How can an antibody grip a helical surface crowded with charge? The site considered here, on a WXG100 family type VII secretion target from Paenibacillus sp. CAA11, mixes arginines and aspartates with only a few nonpolar residues. A binder must compensate for the water it strips from these groups, while fitting around their long or polar side chains. All structures and changes in binding described here are predictions, and none has been measured.

Target sequence: MNMPSPSEIRRKADGVMSVANDMDREAGKYRSTVNGIGSWWQGEGAKAFKDGYAEIDSEIRRLLTKMRSLRDRVNNLASAVQRAEQEDEKRRLAEAASKSSSGSRRW

Starting antibody Fv: VH: EVQLQQSGVELVRAGSSVKMSCKASGYTLTDYYMNWVKQRPGQGLEWIGYNLGGNFVTTYNEKFKGKTTLTVDKSSNTAYMQLRSLTSEDSAVYFCAREAADIAFGIFDYWGQGTTLTVSS VL: DIQMTQIPSSLSASLGDRVSISCRASQDIDNPLNWYQQKPDGTIKLLIYFASKLQSGVPSRFSGSGSGTDYSLTISNLEQEDIATYFCQQFDGLPWTFGGGTKLEIK

Computed backbone of the complex, before any changes:
């Protein structure tokens, strides 16, 4: 079974952030457009639109926050795998040293 | 250097309105969401709402809808909060707080010094 | 609304001590949690964001940990300037909510 390396896992975290950045950029374009509308549009219809847009904007931003949390959790996984690989290497070196000491006498 | 300078102490009568200011320096105010936070004496912090670029991207805590209006003056780089129909429950320190420029939503990286509001009967 | 419960409400400790402050969310928030320091003069600054990330300019004796519903702020090697009230804040969902605060005193 091929275990993903820490660097492969971190590349997945980078991928999450790439998607998040694209979404943020697109949301920013819509915010600019909506802000441009507000100066000339008045009345109850405008109020309803502004309220609805504010809700949508907040949900998009919450999603982006959750994507950043996901990136962090994926990076934490990479660090955990890295620590596990380091502990496995320590065990292999200790076993090799023990076998060498048992099998290789000075005399 | 980022700084948020809030207006001074307000002593107002119950039933009236007050408008307090938060002047930003070291950055363009309309590029960041501005949040407002209430702290009653000896109590915790309560989020009021945020605004970006004037009235369009404004979200309120339901507790403060109808009580508050958040606005921005781009030319003076200043954010405002108006409270109406004041009661003694509105006596508090009010903070403005900027959201970080990151894609994070809800992290307040710079805070004003607070405006103390006292509402008299 | 997500309720944040902070324990203890006040804490007295000696210079050089290590203290921890607990913050529990009423539902799994998963990582979007900040810690703020309010000095006796009333000024507030960000210490920790995303549960464990140290804000620029904050001393490394401050650290944050936790996940899910349970979070903590640890201050090692207490200094006189650490006299303050500390607040946790979730940003998983609107409305943003804060813990009740922990007042730290140095005896």
């Amino acid at each position: 079974m091929n275990m993903p390396s820490p660097s492969e896992i971190r590349r997945k975290a980078d991928g999450v952030m790439s998607v998040a950045n694209d979404m943020d950029r697109e949301a920013g374009k819509y915010r600019s457009t909506v802000n441009g509308i507000g100066s000339w549009w008045q009345g109850e219809g405008a109020k309803a639109f502004k309220d609805g847009y504010a809700e949508i904007d907040s949900e998009i931003r919450r999603l982006l926050t959750k994507m950043r949390s996901l990136r962090d959790r994926v990076n934490n996984l990479a660090s955990a795998v890295q620590r596990a690989e380091q502990e496995d290497e320590k065990r292999r070196l200790a076993e090799a040293a023990s076998k060498s000491s048992s099998g290789s006498r000075r005399w | 250097e980022v700084q948020l300078q809030q207006s001074g102490v307000e002593l107002v009568r119950a039933g009236s309105s007050v408008k307090m200011s938060c002047k930003a320096s070291g950055y363009t105010l309309t590029d960041y969401y501005m949040n407002w936070v209430k702290q009653r004496p000896g109590q915790g912090l309560e989020w009021i709402g945020y605004n970006l670029g004037g009235n369009f991207v404004t979200t309120y805590n339901e507790k403060f809808k109808g009580k508050t209006t958040l606005t921005v003056d781009k030319s003076s780089n200043t954010a405002y909060m108006q409270l109406r129909s004041l009661t003694s429950e509105d006596s508090a320190v009010y903070f403005c707080a900027r959201e970080a420029a990151d894609i994070a939503f809800g992290i307040f990286d710079y805070w004003g010094q607070g405006t103390t509001l006292t509402v008299s009967s | 609304d997500i309720q944040m419960t902070q324990i203890p409400s006040s804490l007295s400790a000696s210079l050089g001590d290590r203290v921890s402050i607990s913050c529990r969310a009423s539902q799994d928030i998963d990582n979007p949690l900040n810690w703020y320091q309010q000095k006796p003069d009333g000024t507030i600054k960000l210490l920790i964001y995303f549960a464990s990330k140290l804000q620029s300019g904050v001393p490394s004796r401050f650290s944050g940990s936790g996940s899910g519903t349970d979070y903590s702020l640890t201050i090692s090697n207490l200094e006189q300037e650490d006299i303050a009230t500390y607040f946790c804040q979730q940003f998983d969902g609107l409305p943003w909510t804060f813990g009740g605060g922990t007042k730290l005193e140095i005896k």

Numbering runs sequentially along each chain. Each variant is made from, and compared with, the reference, meaning the best design so far. Mutations carry forward only when a variant becomes the reference.

What follows from combining heavy-chain G to F at position 53 with light-chain F to L at position 50 and F to M at position 91?

Result: The variant is predicted to bind far more weakly. In the reference, heavy-chain G53 grazes target N35, both light-chain phenylalanines lie against target T65, and light-chain F50 also meets target R68 and S69. The variant cannot be placed reliably, so the cause is unresolved.

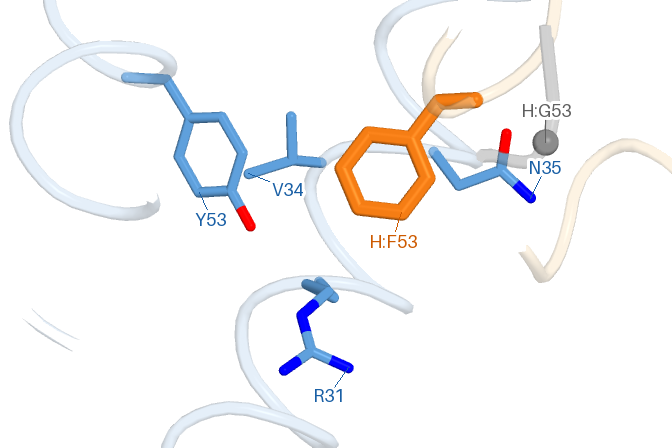
Heavy-chain G to F at position 53, with the old residue gray, the new orange, and target R31, V34, N35 and Y53 blue. Each close-up shows one of several predicted models, with close polar atoms joined by dashes; only those that persist from model to model count as bonds in the text.

How does heavy-chain E to D at position 99 affect binding?

Result: The predicted effect is negative. This CDR-H3 glutamate forms a salt bridge with target R61. Aspartate keeps the charge but is one carbon shorter, so reach may matter, although no dependable structure confirms this.

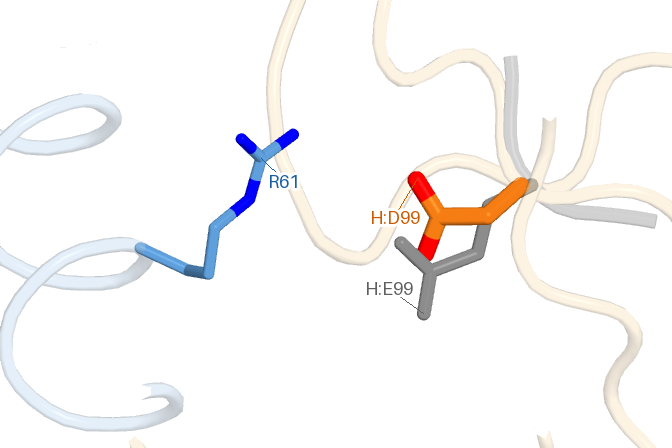
Heavy-chain E to D at position 99, beside target R61.

What about heavy-chain I to L at position 103?

Result: Predicted binding is about the same. Isoleucine rests against target M17, D24 and R68, whereas leucine only brushes R68. The contacts do not explain why this loss is tolerated.

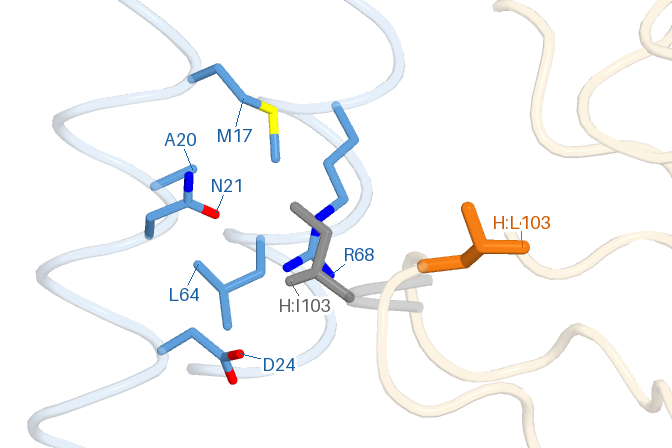
Heavy-chain I to L at position 103, near target M17, D24 and R68.

How do heavy-chain F to V at position 56, heavy-chain D to S at position 102 and light-chain G to K at position 93 fare together?

Result: The variant is predicted to bind more tightly and becomes the reference. In CDR-H2, valine keeps target V34 and N35, gives up I37, G38 and K50, and reaches R31. Serine exchanges a faint contact with target R68 for one with D24, while lysine lies along target R62, which glycine scarcely reaches. No single mutation can take the credit.

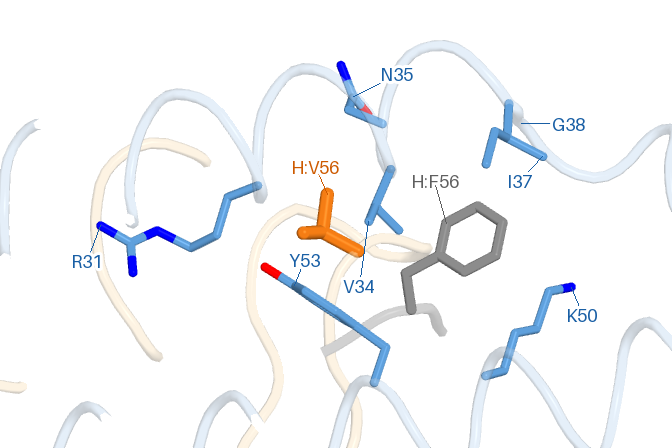
Heavy-chain F to V at position 56, near target R31, V34, N35 and K50.

What happens with heavy-chain E to W at position 99, F to W at position 105 and I to D at position 107?

Result: This combination underperforms severely in silico. It removes the glutamate paired with target R61, enlarges the ring lying on target R61 and R62, and adds charge at a position with no stable target contact. Lost pairing or crowding could contribute, but the new pose is too uncertain to tell.

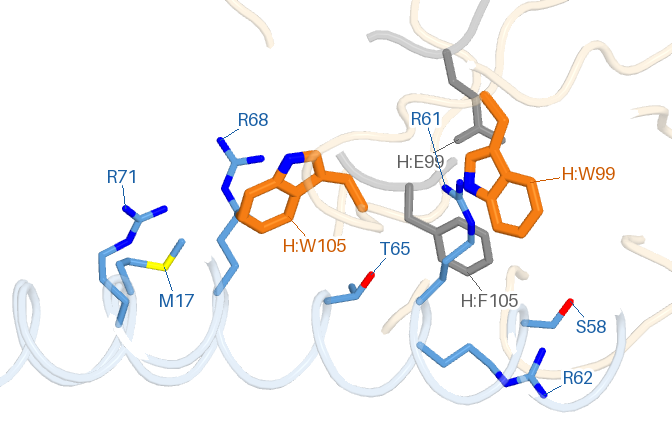
Heavy-chain E to W at position 99 and F to W at position 105, near target R61, R62 and T65.

What does heavy-chain I to L at position 103 do in the current reference?

Result: Again, predicted binding hardly moves. Isoleucine here contacts target D24, L64 and R68, and leucine merely skims R68. Either branched side chain seems acceptable.

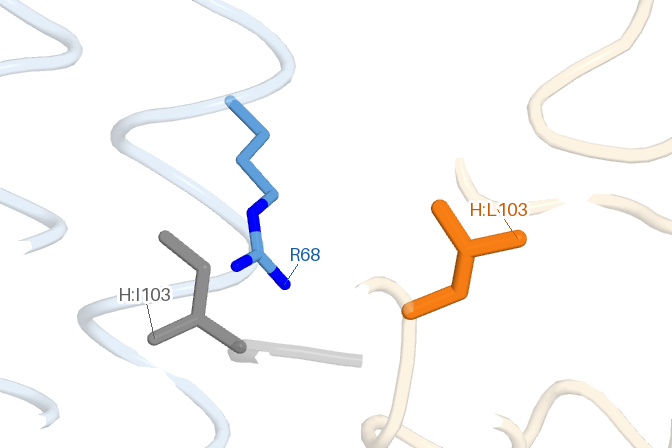
Heavy-chain I to L at position 103, beside target R68, with the old binder overlaid on the new pose.

What is the effect of heavy-chain F to A at position 105?

Result: The variant is predicted to bind better and becomes the reference. Alanine keeps the contact with target R61 but loses R62, and heavy-chain S102 gains a hydrogen bond to target D24. Removing the ring may let CDR-H3 settle more comfortably against the helices.

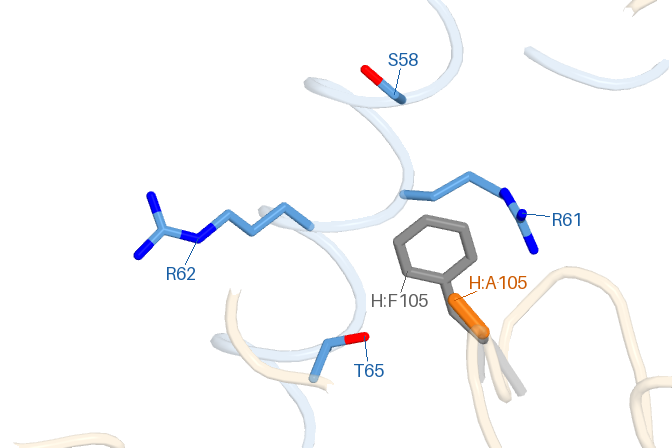
Heavy-chain F to A at position 105, near target S58, R61, R62 and T65.

How does binding respond to light-chain P to L at position 32, F to Y at position 50 and W to D at position 96?

Result: The predicted effect is strongly negative. Leucine still meets target T65, tyrosine still meets T65 and R68, and aspartate replaces a slight contact with target R61 by a salt bridge to R62. Meanwhile, CDR-H2 loses packing against target R31 and A54, though it gains K50. Tryptophan at this position often supports the junction between the antibody chains, so its loss might shift the loops, but the mutations are not tested separately.

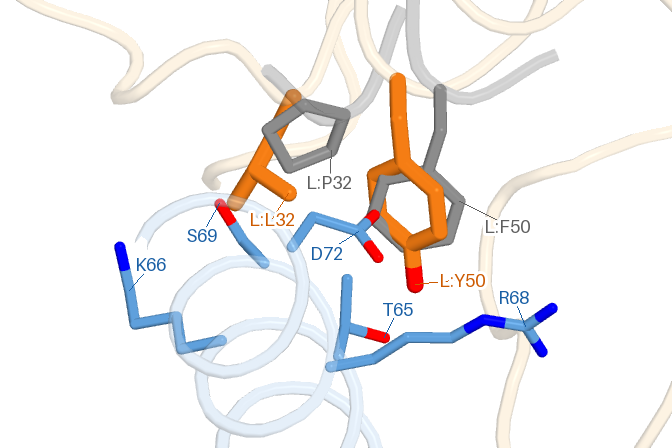
Light-chain P to L at position 32 and F to Y at position 50, near target T65 and R68.

What comes of heavy-chain N to E at position 55?

Result: Binding is predicted to stay roughly level. Asparagine lightly touches target N35 and K50, while glutamate forms a salt bridge with K50. Neighbouring residues gain some contacts and lose others, including those of heavy-chain V57 with target A54 and D57, so the changes may cancel.

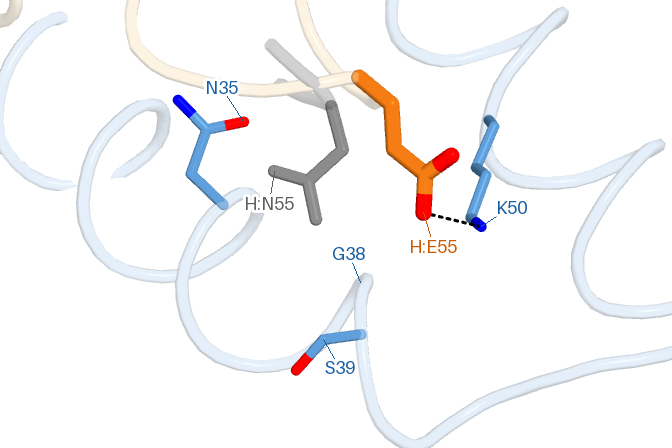
Heavy-chain N to E at position 55, near target N35, S39 and K50.

And heavy-chain A to N at position 104?

Result: The predicted effect is about neutral. A glancing contact with target R68 becomes a hydrogen bond, which may only repay the cost of taking both groups away from water.

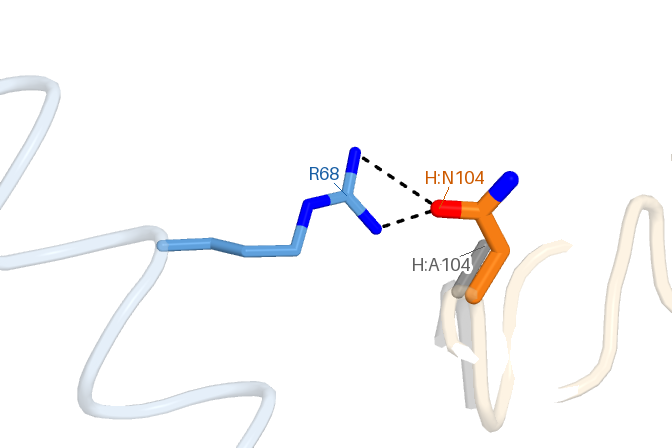
Heavy-chain A to N at position 104, beside target R68.

How does heavy-chain Y to T at position 50 fare?

Result: It is predicted to bind much worse. This CDR-H2 tyrosine both lies against target R61 and hydrogen-bonds to it, whereas threonine hardly reaches it. Packing with target A20, R31 and A54 also disappears. A hydroxyl alone appears insufficient without the ring's reach and surface.

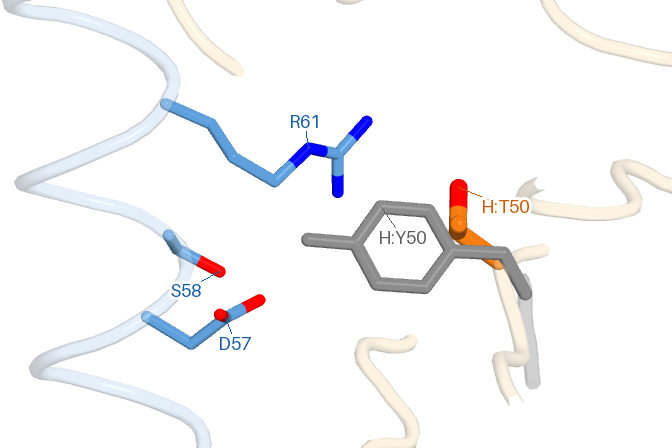
Heavy-chain Y to T at position 50, near target D57, S58 and R61.

What follows from heavy-chain L to Y at position 52?

Result: This variant outperforms the reference in silico and replaces it. Both side chains contact target R31, but an aromatic ring may suit arginine's flat, charged end better. Across the interface, light-chain N31 gains hydrogen bonds to target S69 and D72, which may also contribute.

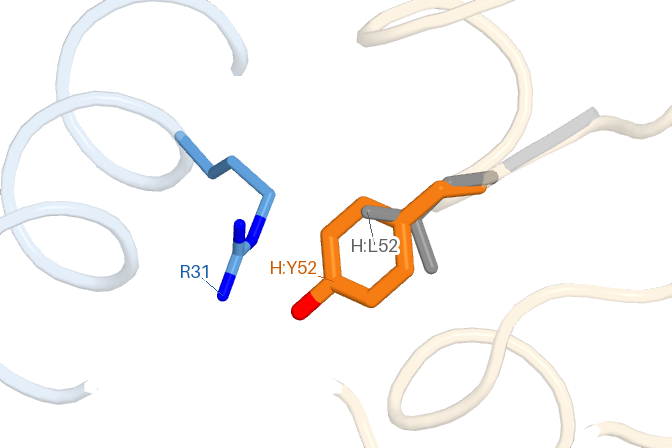
Heavy-chain L to Y at position 52, beside target R31.

What does heavy-chain S to R at position 102 do?

Result: The variant is predicted to bind more weakly. Serine makes a hydrogen bond to target D24 and a backbone hydrogen bond with R61. Arginine forms a salt bridge with D24 but brings positive charge near target R31, and heavy-chain I103 loses its packing against target R68. Repulsion and bulk plausibly outweigh the new pairing.

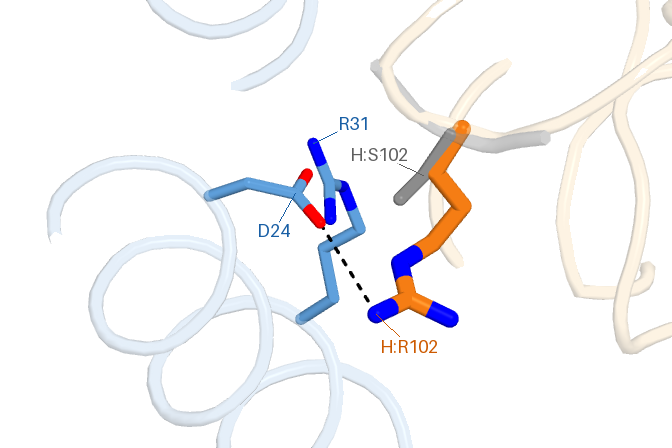
Heavy-chain S to R at position 102, near target D24 and R31.

What happens when heavy-chain Y to E at position 52 and A to K at position 104 join light-chain D to N at position 92?

Result: The predicted effect is large and negative. The antibody adopts a different pose, with glutamate hydrogen-bonding to target S69, away from the tyrosine's partner, target R31. Lysine loses alanine's slight contact with target R68, and asparagine loses the aspartate's salt bridges to target R62 and K66. Neither finds a steady partner, and the individual effects cannot be separated.

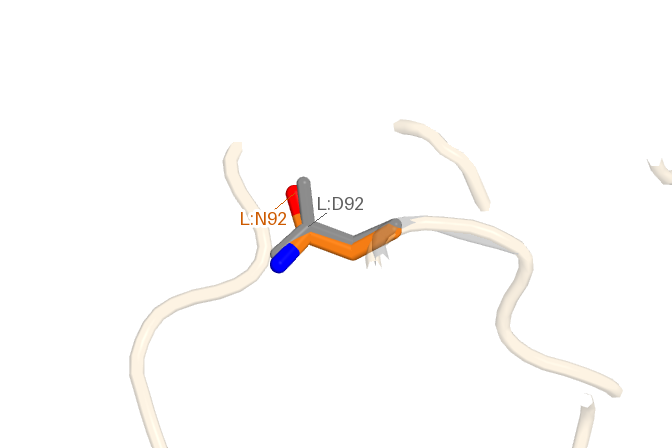
Light-chain D to N at position 92, with the old binder overlaid on the new pose and no target residue close enough to draw.

How do heavy-chain Y to I at position 52, S to D at position 102 and A to D at position 105 act together?

Result: This variant is predicted to bind far worse. Isoleucine retains contact with target R31 and adds a backbone hydrogen bond with N35. Heavy-chain D102 loses the serine's hydrogen bonds, and heavy-chain D105 trades packing against target R61 for a backbone hydrogen bond. Bringing these carboxylates into the interface without salt bridges may be costly, as may losing the ring.

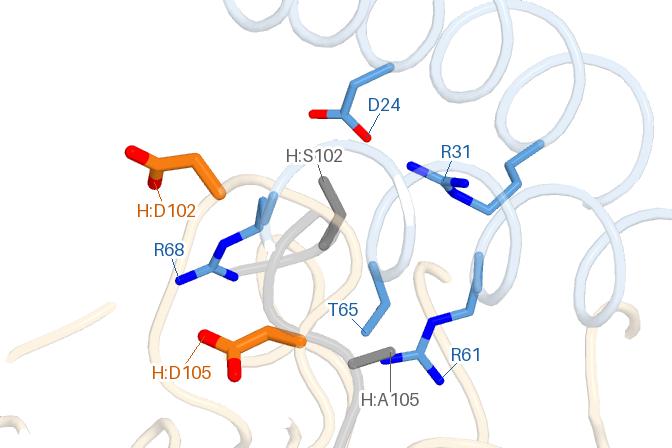
Heavy-chain S to D at position 102 and A to D at position 105, near target D24, R61 and R68.

What about heavy-chain Y to F at position 52 and S to D at position 102, with light-chain D to F at position 30?

Result: The combination underperforms in silico. Heavy-chain F52 stays against target R31, and heavy-chain D102 swaps the serine's hydrogen bonds for a salt bridge to target R68. Light-chain F30 replaces a salt bridge to target R73 with packing, while light-chain N31 loses its hydrogen bonds. New contacts with target T65 and S69 apparently do not compensate, though no one mutation can be blamed.

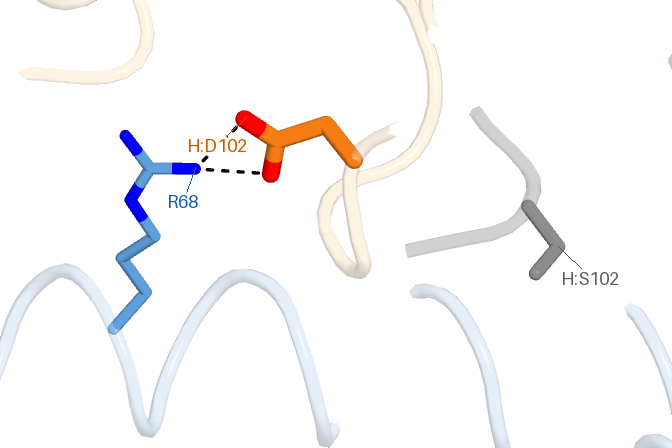
Heavy-chain S to D at position 102, beside target R68, with the old binder overlaid on the new pose.

How does light-chain D to Q at position 30 affect binding?

Result: Little change is predicted. The salt bridge to target R73 gives way to faint contacts with S69 and R73, and light-chain N31 again loses its hydrogen bonds. These CDR-L1 interactions therefore seem to add little net benefit.

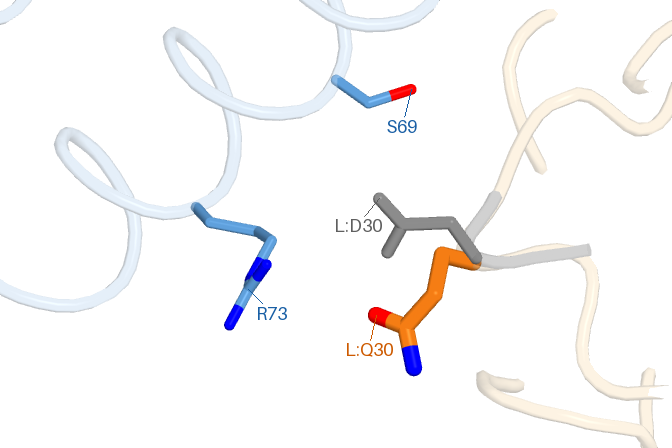
Light-chain D to Q at position 30, near target S69 and R73.

What is the effect of heavy-chain A to S at position 105?

Result: The variant is predicted to bind worse. Serine sits against target R61 as alanine does, but heavy-chain I103 loses a backbone hydrogen bond with target R68. Light-chain K53 is no longer close to the like charge of target R71, yet that relief seems insufficient. A hydroxyl may be awkward to bury here.

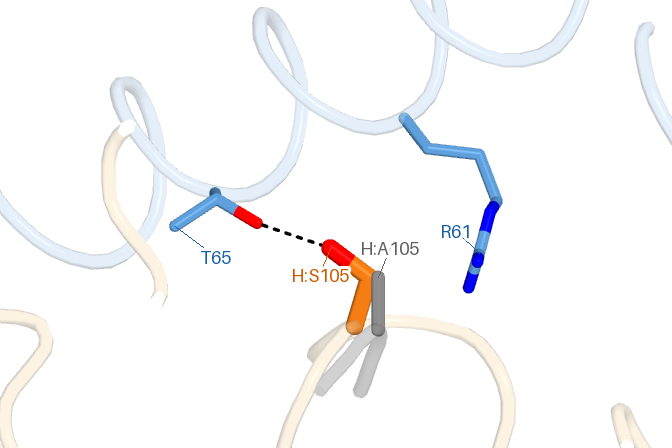
Heavy-chain A to S at position 105, near target R61 and T65.

The best design overall carries heavy-chain Y52, V56, S102 and A105 with light-chain K93. It is predicted to bind far more tightly than the starting antibody, and its interface is modelled with confidence.

Final sequence: VH: EVQLQQSGVELVRAGSSVKMSCKASGYTLTDYYMNWVKQRPGQGLEWIGYNYGGNVVTTYNEKFKGKTTLTVDKSSNTAYMQLRSLTSEDSAVYFCAREAASIAAGIFDYWGQGTTLTVSS VL: DIQMTQIPSSLSASLGDRVSISCRASQDIDNPLNWYQQKPDGTIKLLIYFASKLQSGVPSRFSGSGSGTDYSLTISNLEQEDIATYFCQQFDKLPWTFGGGTKLEIK

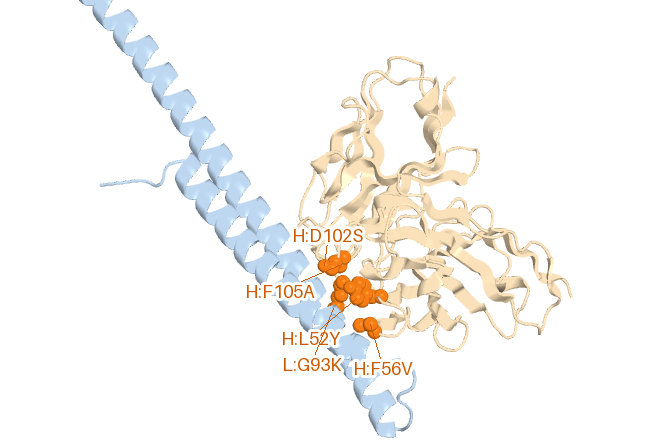
The final complex, with the target pale blue, the binder pale orange and the side chains that differ from the start as orange spheres.

The predictions favor a binder built around target R61, with heavy-chain E99 supplying a sufficiently long acid, heavy-chain Y50 a hydrogen-bonding ring, and heavy-chain A105 a small nonpolar surface. They also favor heavy-chain Y52 against target R31 and a small, neutral heavy-chain S102 beside target D24. Heavy-chain position 103 accepts isoleucine or leucine. Heavy-chain V56 and light-chain K93 have support only from combined mutations, as do the light-chain rings F50 and F91 by target R68 and T65, and light-chain D92, which pairs with target R62 and K66.

The predictions argue against shortening heavy-chain residues 50 or 99, adding bulk or polarity at heavy-chain position 105, or placing arginine at heavy-chain position 102. On this densely charged surface, fit appears to matter more than extra salt bridges, since none of the variants that add one is predicted to bind better.